The starting design is a 67-residue minibinder that sits against a largely helical patch of a hydrogenase maturation protease from Methanosarcinaceae.

Target sequence: MVSQKTIRIMGCGNLWMGDDGVGIHTVEKLTAMKDKLEGGIPVSDPFFSDFPELSLDSLFYLKEVDILDAGVSGLDMLCFLEGFDKIIIIDALKSDQNLGAILRIKGEDLLDGEGVGKMMSSHDVSVPTVLGIAREVQGLPEIVVYGVEIQKHPDEVNLTTDMSPEVEAAIDRLIPLVLDEIRKDLTD

Starting binder sequence: SRKERLERYFRQIKSPDMGLQALMLVNAVFRDDPEFIERLPAILREQNPGTDFGLDPDGDRPVARPA

All structures and binding changes described here come from a computational model, not from observation.

On the binder's first helix, Arg2 and Arg5 meet target Glu136, while Leu6, Tyr9 and Gln12 lie along the target surface from Glu136 to Thr129. Ser15, in the following loop, rests on target Asp124. On the second helix, Met18, Gln21, Leu25 and Val29 contact target Val125, Leu75, Leu78 and Val137, respectively. Each variant changes the binder and is compared with the parent sequence, the best design up to that point.

Ile13Lys replaces a loop residue that grazes target Asp124, Val125, Thr129 and Ile133. In this variant, predicted recognition of the target is poorer than in the parent sequence. Lys13 makes no lasting contact and the binder shifts, with Arg2 moving from target Glu136 to Val137. A charged side chain probably suits this partly nonpolar spot less well than isoleucine.

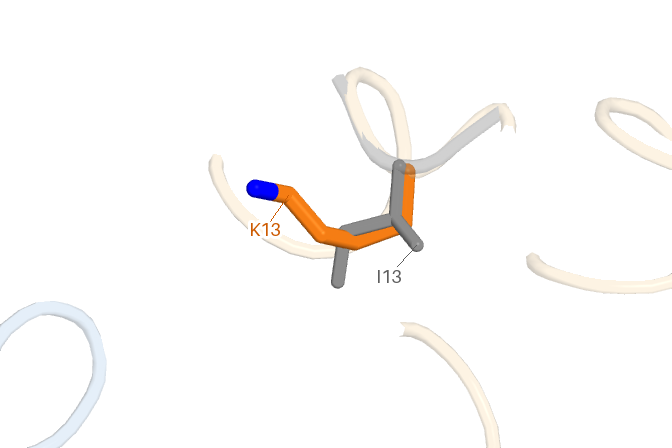
Ile13Lys, with the old binder laid onto the new pose and no target residue near enough to draw; close-ups show old side chains in gray, new ones in orange and target residues in blue. Dashes in these pictures mark polar contacts in a single prediction; the discussion ignores those that don't recur across predictions.

Arg8Ala shortens a first-helix residue that only brushes target Leu111. Modelled binding is preserved, and the parent sequence stays. Ala8 has no steady partner, and binder Tyr9 loses its hydrogen bond to target Arg135, suggesting that neither Arg8 nor that bond contributes much.

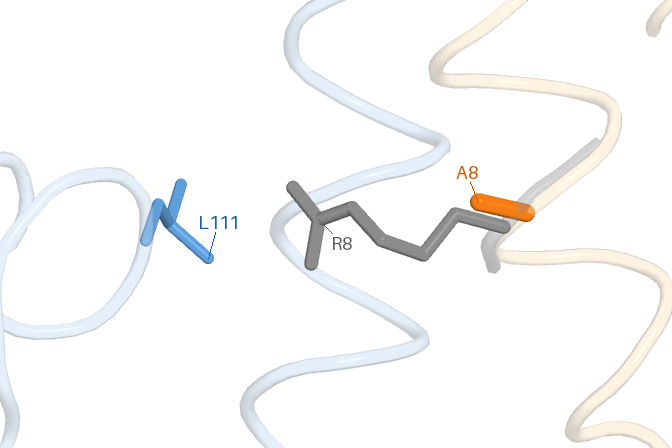
Arg8Ala beside target Leu111.

Asn27Leu, Val29Ile and Phe30Pro come together in the second helix, where only Val29 of the three has a steady partner, target Val137. The predicted effect is unfavorable. Ile29 keeps that contact, the other two remain unengaged, and binder Met18 gains contact with target Leu75. The contacts do not explain the loss; proline may disturb the helix, but no change is tested alone.

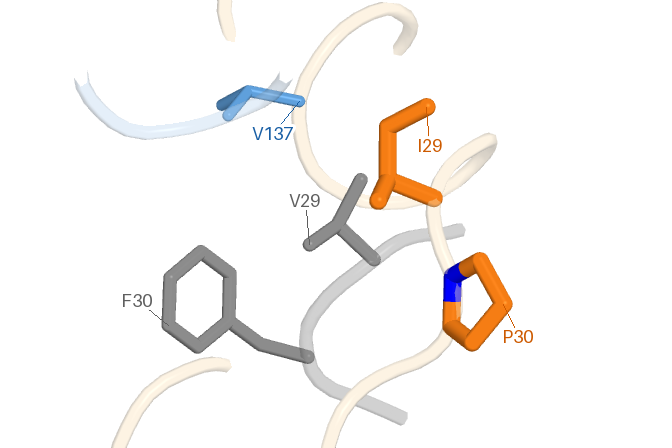
Val29Ile and Phe30Pro near target Val137.

The next variant combines Arg2Glu, Leu6Ile and Val26Leu. Arg2 hydrogen-bonds to the backbone of target Glu136 and lies against that residue, Leu6 contacts Ile133 and Glu136, and Val26 grazes Val137. Computed recognition is far poorer than in the parent sequence. The model finds no reliable placement for the binder. Repulsion between Glu2 and target Glu136 is plausible, although either of the other changes could also be responsible.

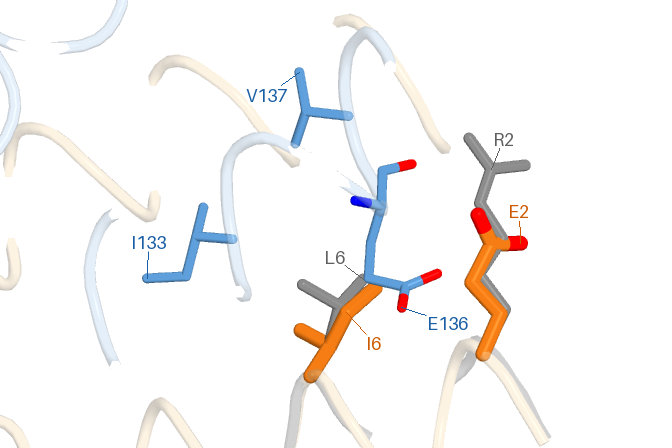
Arg2Glu and Leu6Ile, laid onto the parent pose, with target Ile133, Glu136 and Val137.

Arg5Leu replaces a residue that lies against target Glu136 and forms a salt bridge with it, close to the like charge of target Arg135. Predicted binding is greatly diminished. No trustworthy pose emerges. Leucine cannot pair with a carboxylate, so the salt bridge appears to matter more than any repulsion from Arg135.

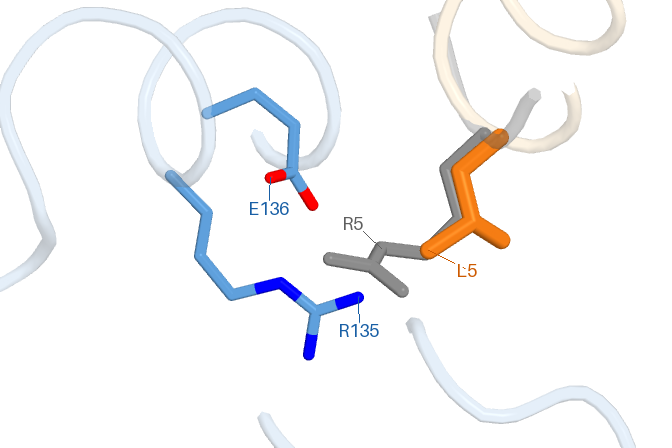
Arg5Leu, laid onto the parent pose, with target Arg135 and Glu136.

Tyr9Phe removes the hydroxyl from a residue that covers target Thr129, Gly132 and Ile133 and hydrogen-bonds to Arg135. The model rates this change as unfavorable. Phe9 keeps only Gly132 and Ile133, and the binder shifts: Met18 leaves target Val125, while Gln21 reaches Asp124 and Val125. Since the Arg135 bond also disappears in Arg8Ala without evident cost, its loss is an unlikely sole cause. A wholly nonpolar side chain may sit poorly here.

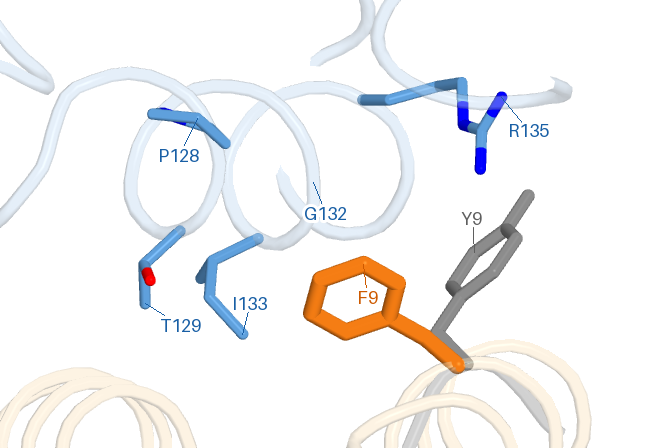
Tyr9Phe, with the old binder laid onto the new pose, among target Pro128, Thr129, Gly132, Ile133 and Arg135.

Tyr9Lys, Phe10Leu and Met18Ala are introduced together. Tyr9 has the contacts just described, Phe10 has no steady partner, and Met18 rests on target Val125. Predicted recognition improves, and this variant becomes the parent sequence. Lys9 lies over target Gly132, Leu10 reaches Ile133, and Ala18 lightly touches Leu75, Asp124 and Val125. New hydrogen bonds join binder Gln12 to target Thr129 and binder Gln21 to target Asp76. Shedding bulk may let both helices settle more closely, but the gain cannot be assigned to any one change.

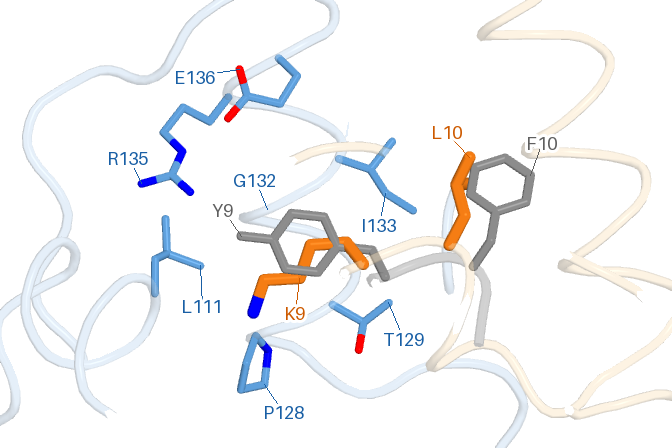
Tyr9Lys and Phe10Leu with target Leu111, Pro128, Thr129, Gly132, Ile133, Arg135 and Glu136.

Arg5His alters the salt-bridge partner of target Glu136, next to Arg135. Modelled binding is sharply diminished. As with leucine, the binder cannot be placed with confidence. Histidine is shorter than arginine and mostly uncharged at neutral pH, so both results suggest a need for a long, positive side chain.

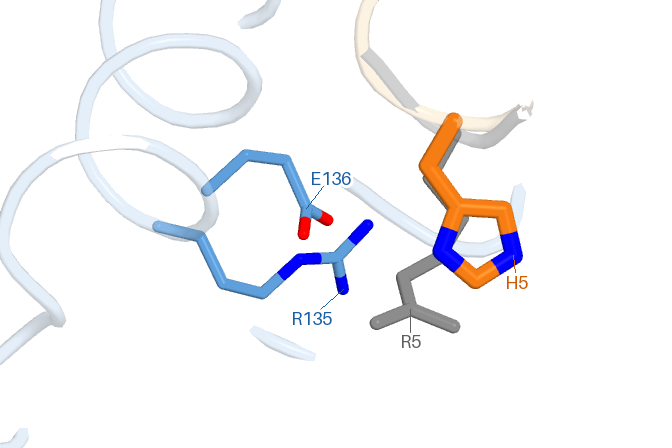
Arg5His with target Arg135 and Glu136.

Gln12Glu puts a charge on the residue that now hydrogen-bonds to target Thr129. The computed effect is favorable, and the change is carried forward. Glu12 keeps the bond and also lies against Thr129, although binder Val29 loses contact with target Val137. A carboxylate is a stronger hydrogen-bond acceptor than an amide and probably pairs better with the threonine.

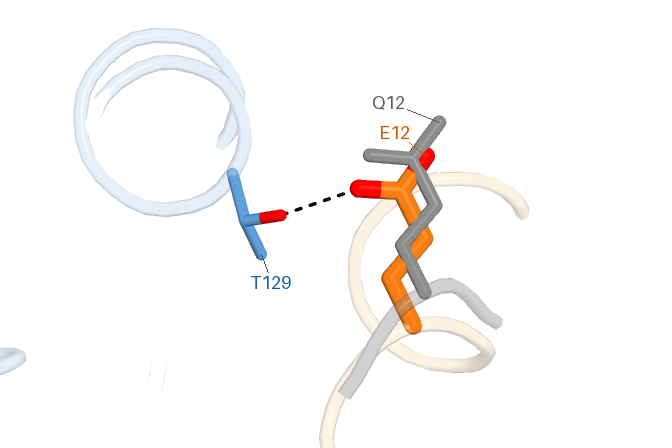
Gln12Glu beside target Thr129.

Leu25Ala trims a second-helix residue that, in the current parent sequence, rests on target Val137. Recognition is predicted to improve, and Ala25 is retained. It only skims target Leu78 and Val137, but binder Leu6 and Val29 now contact Val137, and Ala22 meets Leu75. The leucine may have been holding its neighbors away from this hydrophobic surface.

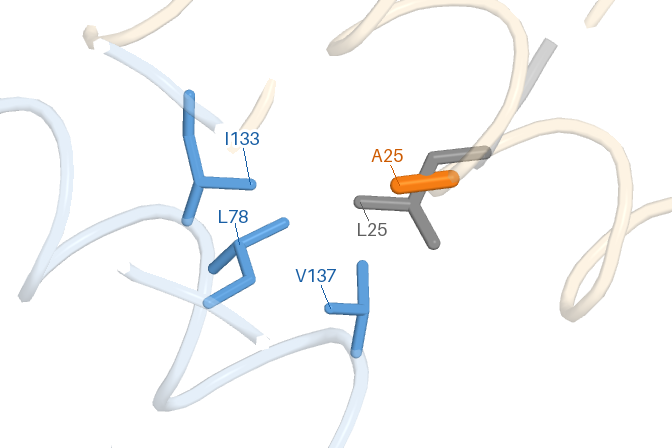
Leu25Ala with target Leu78, Ile133 and Val137.

Glu12Leu replaces the hydrogen-bonding partner of target Thr129. Predicted binding is greatly diminished. Leu12 makes only glancing contact with Thr129, and a new contact between binder Lys9 and that residue does not compensate. The order of glutamate, then glutamine, then leucine is consistent with a position that rewards a good hydrogen-bond acceptor.

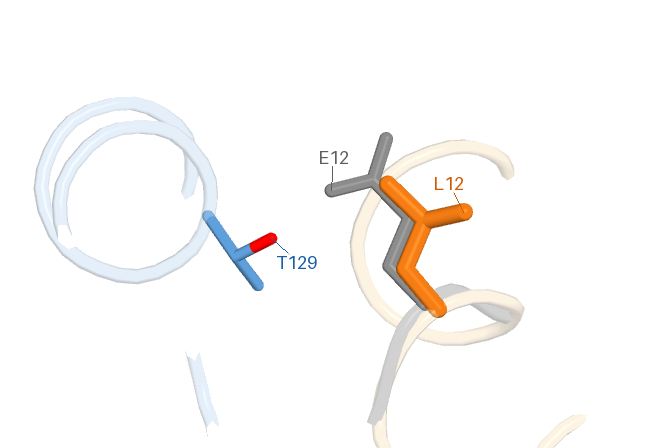
Glu12Leu beside target Thr129.

Asn27His changes a second-helix residue with no steady target contact. The model predicts essentially no effect, and Asn27 stays. His27 is equally unengaged, which probably explains the tolerance.

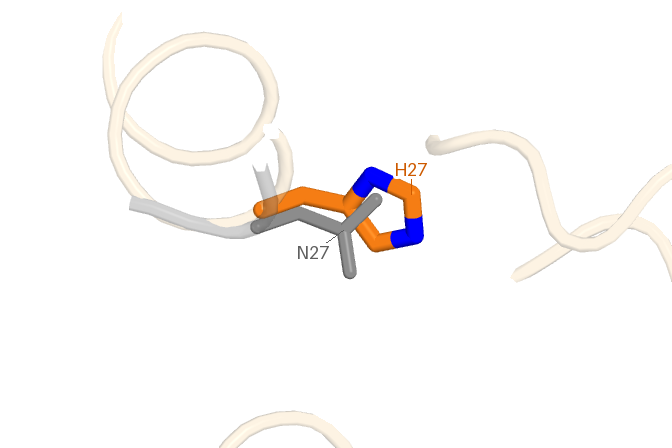
Asn27His, with no target residue near enough to draw.

Ser15Asp alters the loop residue resting on target Asp124. Computed recognition is about equal to that of the parent sequence, which is kept. Asp15 brings its negative charge close to that of Asp124 without an evident penalty, perhaps because the loop is flexible or exposed to solvent.

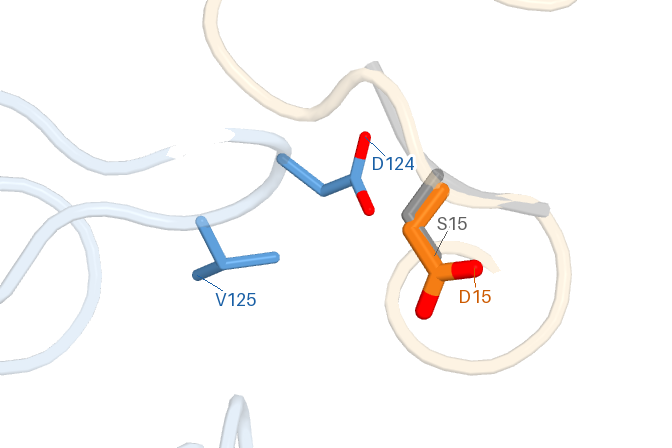
Ser15Asp near target Asp124 and Val125.

Leu6Asn replaces a residue now nestled against target Ile133, Glu136 and Val137. Modelled binding is severely diminished. The variant has no dependable pose. A short, polar amide probably cannot replace leucine's hydrophobic packing on Ile133 and Val137.

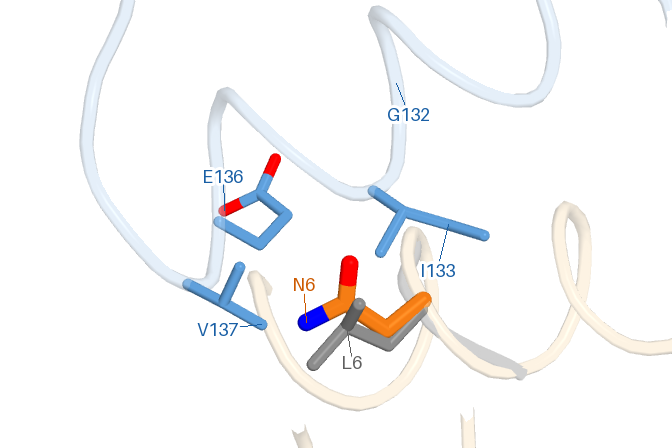
Leu6Asn, laid onto the parent pose, with target Gly132, Ile133, Glu136 and Val137.

Asp60Asn removes a charge from a loop residue with no steady target contact. It has no appreciable predicted effect and is not carried forward. Asn60 also stays clear of the target, so charge here seems unimportant.

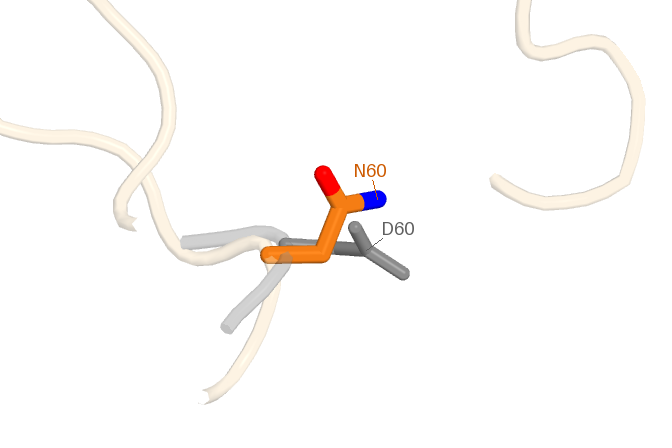
Asp60Asn, with no target residue near enough to draw.

Ser15Asn places an amide at the loop position that contacts target Asp124. Predicted recognition roughly matches that of the parent sequence, and serine remains. Asn15 brushes target Asp124 and Val125, and binder Lys9 gains contact with Ile133. Together with Ser15Asp, this suggests that the position accepts various small polar residues.

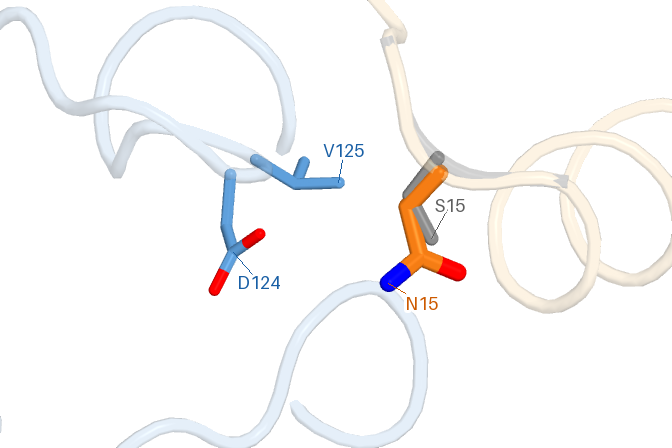
Ser15Asn near target Asp124 and Val125.

The best design overall carries Tyr9Lys, Phe10Leu, Gln12Glu, Met18Ala and Leu25Ala. It is predicted to bind far better than the starting design, and its interface is modelled with confidence.

Final binder sequence: SRKERLERKLREIKSPDAGLQALMAVNAVFRDDPEFIERLPAILREQNPGTDFGLDPDGDRPVARPA

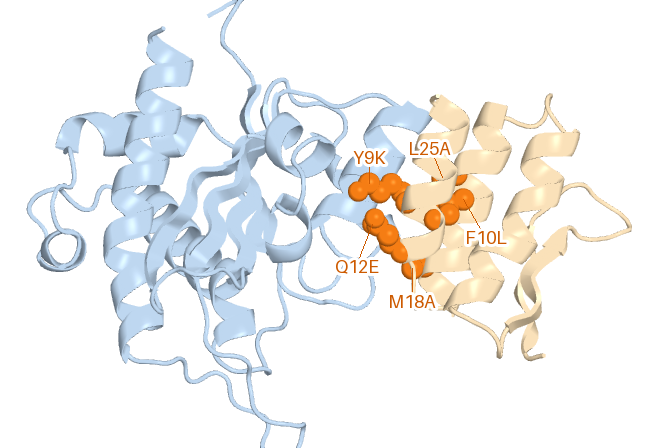
The final complex, with the target in pale blue, the binder in pale orange and the side chains that differ from the start as orange spheres.

For this target, the predictions favor an interface anchored by the binder's first helix: arginine at position 5 to pair with target Glu136, hydrophobic leucine at 6 against Ile133 and Val137, and an acceptor at 12, best glutamate among those tried, for Thr129. Arg2 also engages Glu136, though it is never tested alone. Lys9, Leu10 and Ala18 are favored as a set. On the second helix, a small residue at 25 accompanies packing of Ala22 on target Leu75 and Val29 on Val137, while Gln21 bonds to Asp76. Binder positions 8, 15, 27 and 60 tolerate the single changes tried. The predictions argue against losing the positive charge at 5, a polar residue at 6, phenylalanine at 9, a nonpolar residue at 12, lysine at 13 and extra bulk at 25.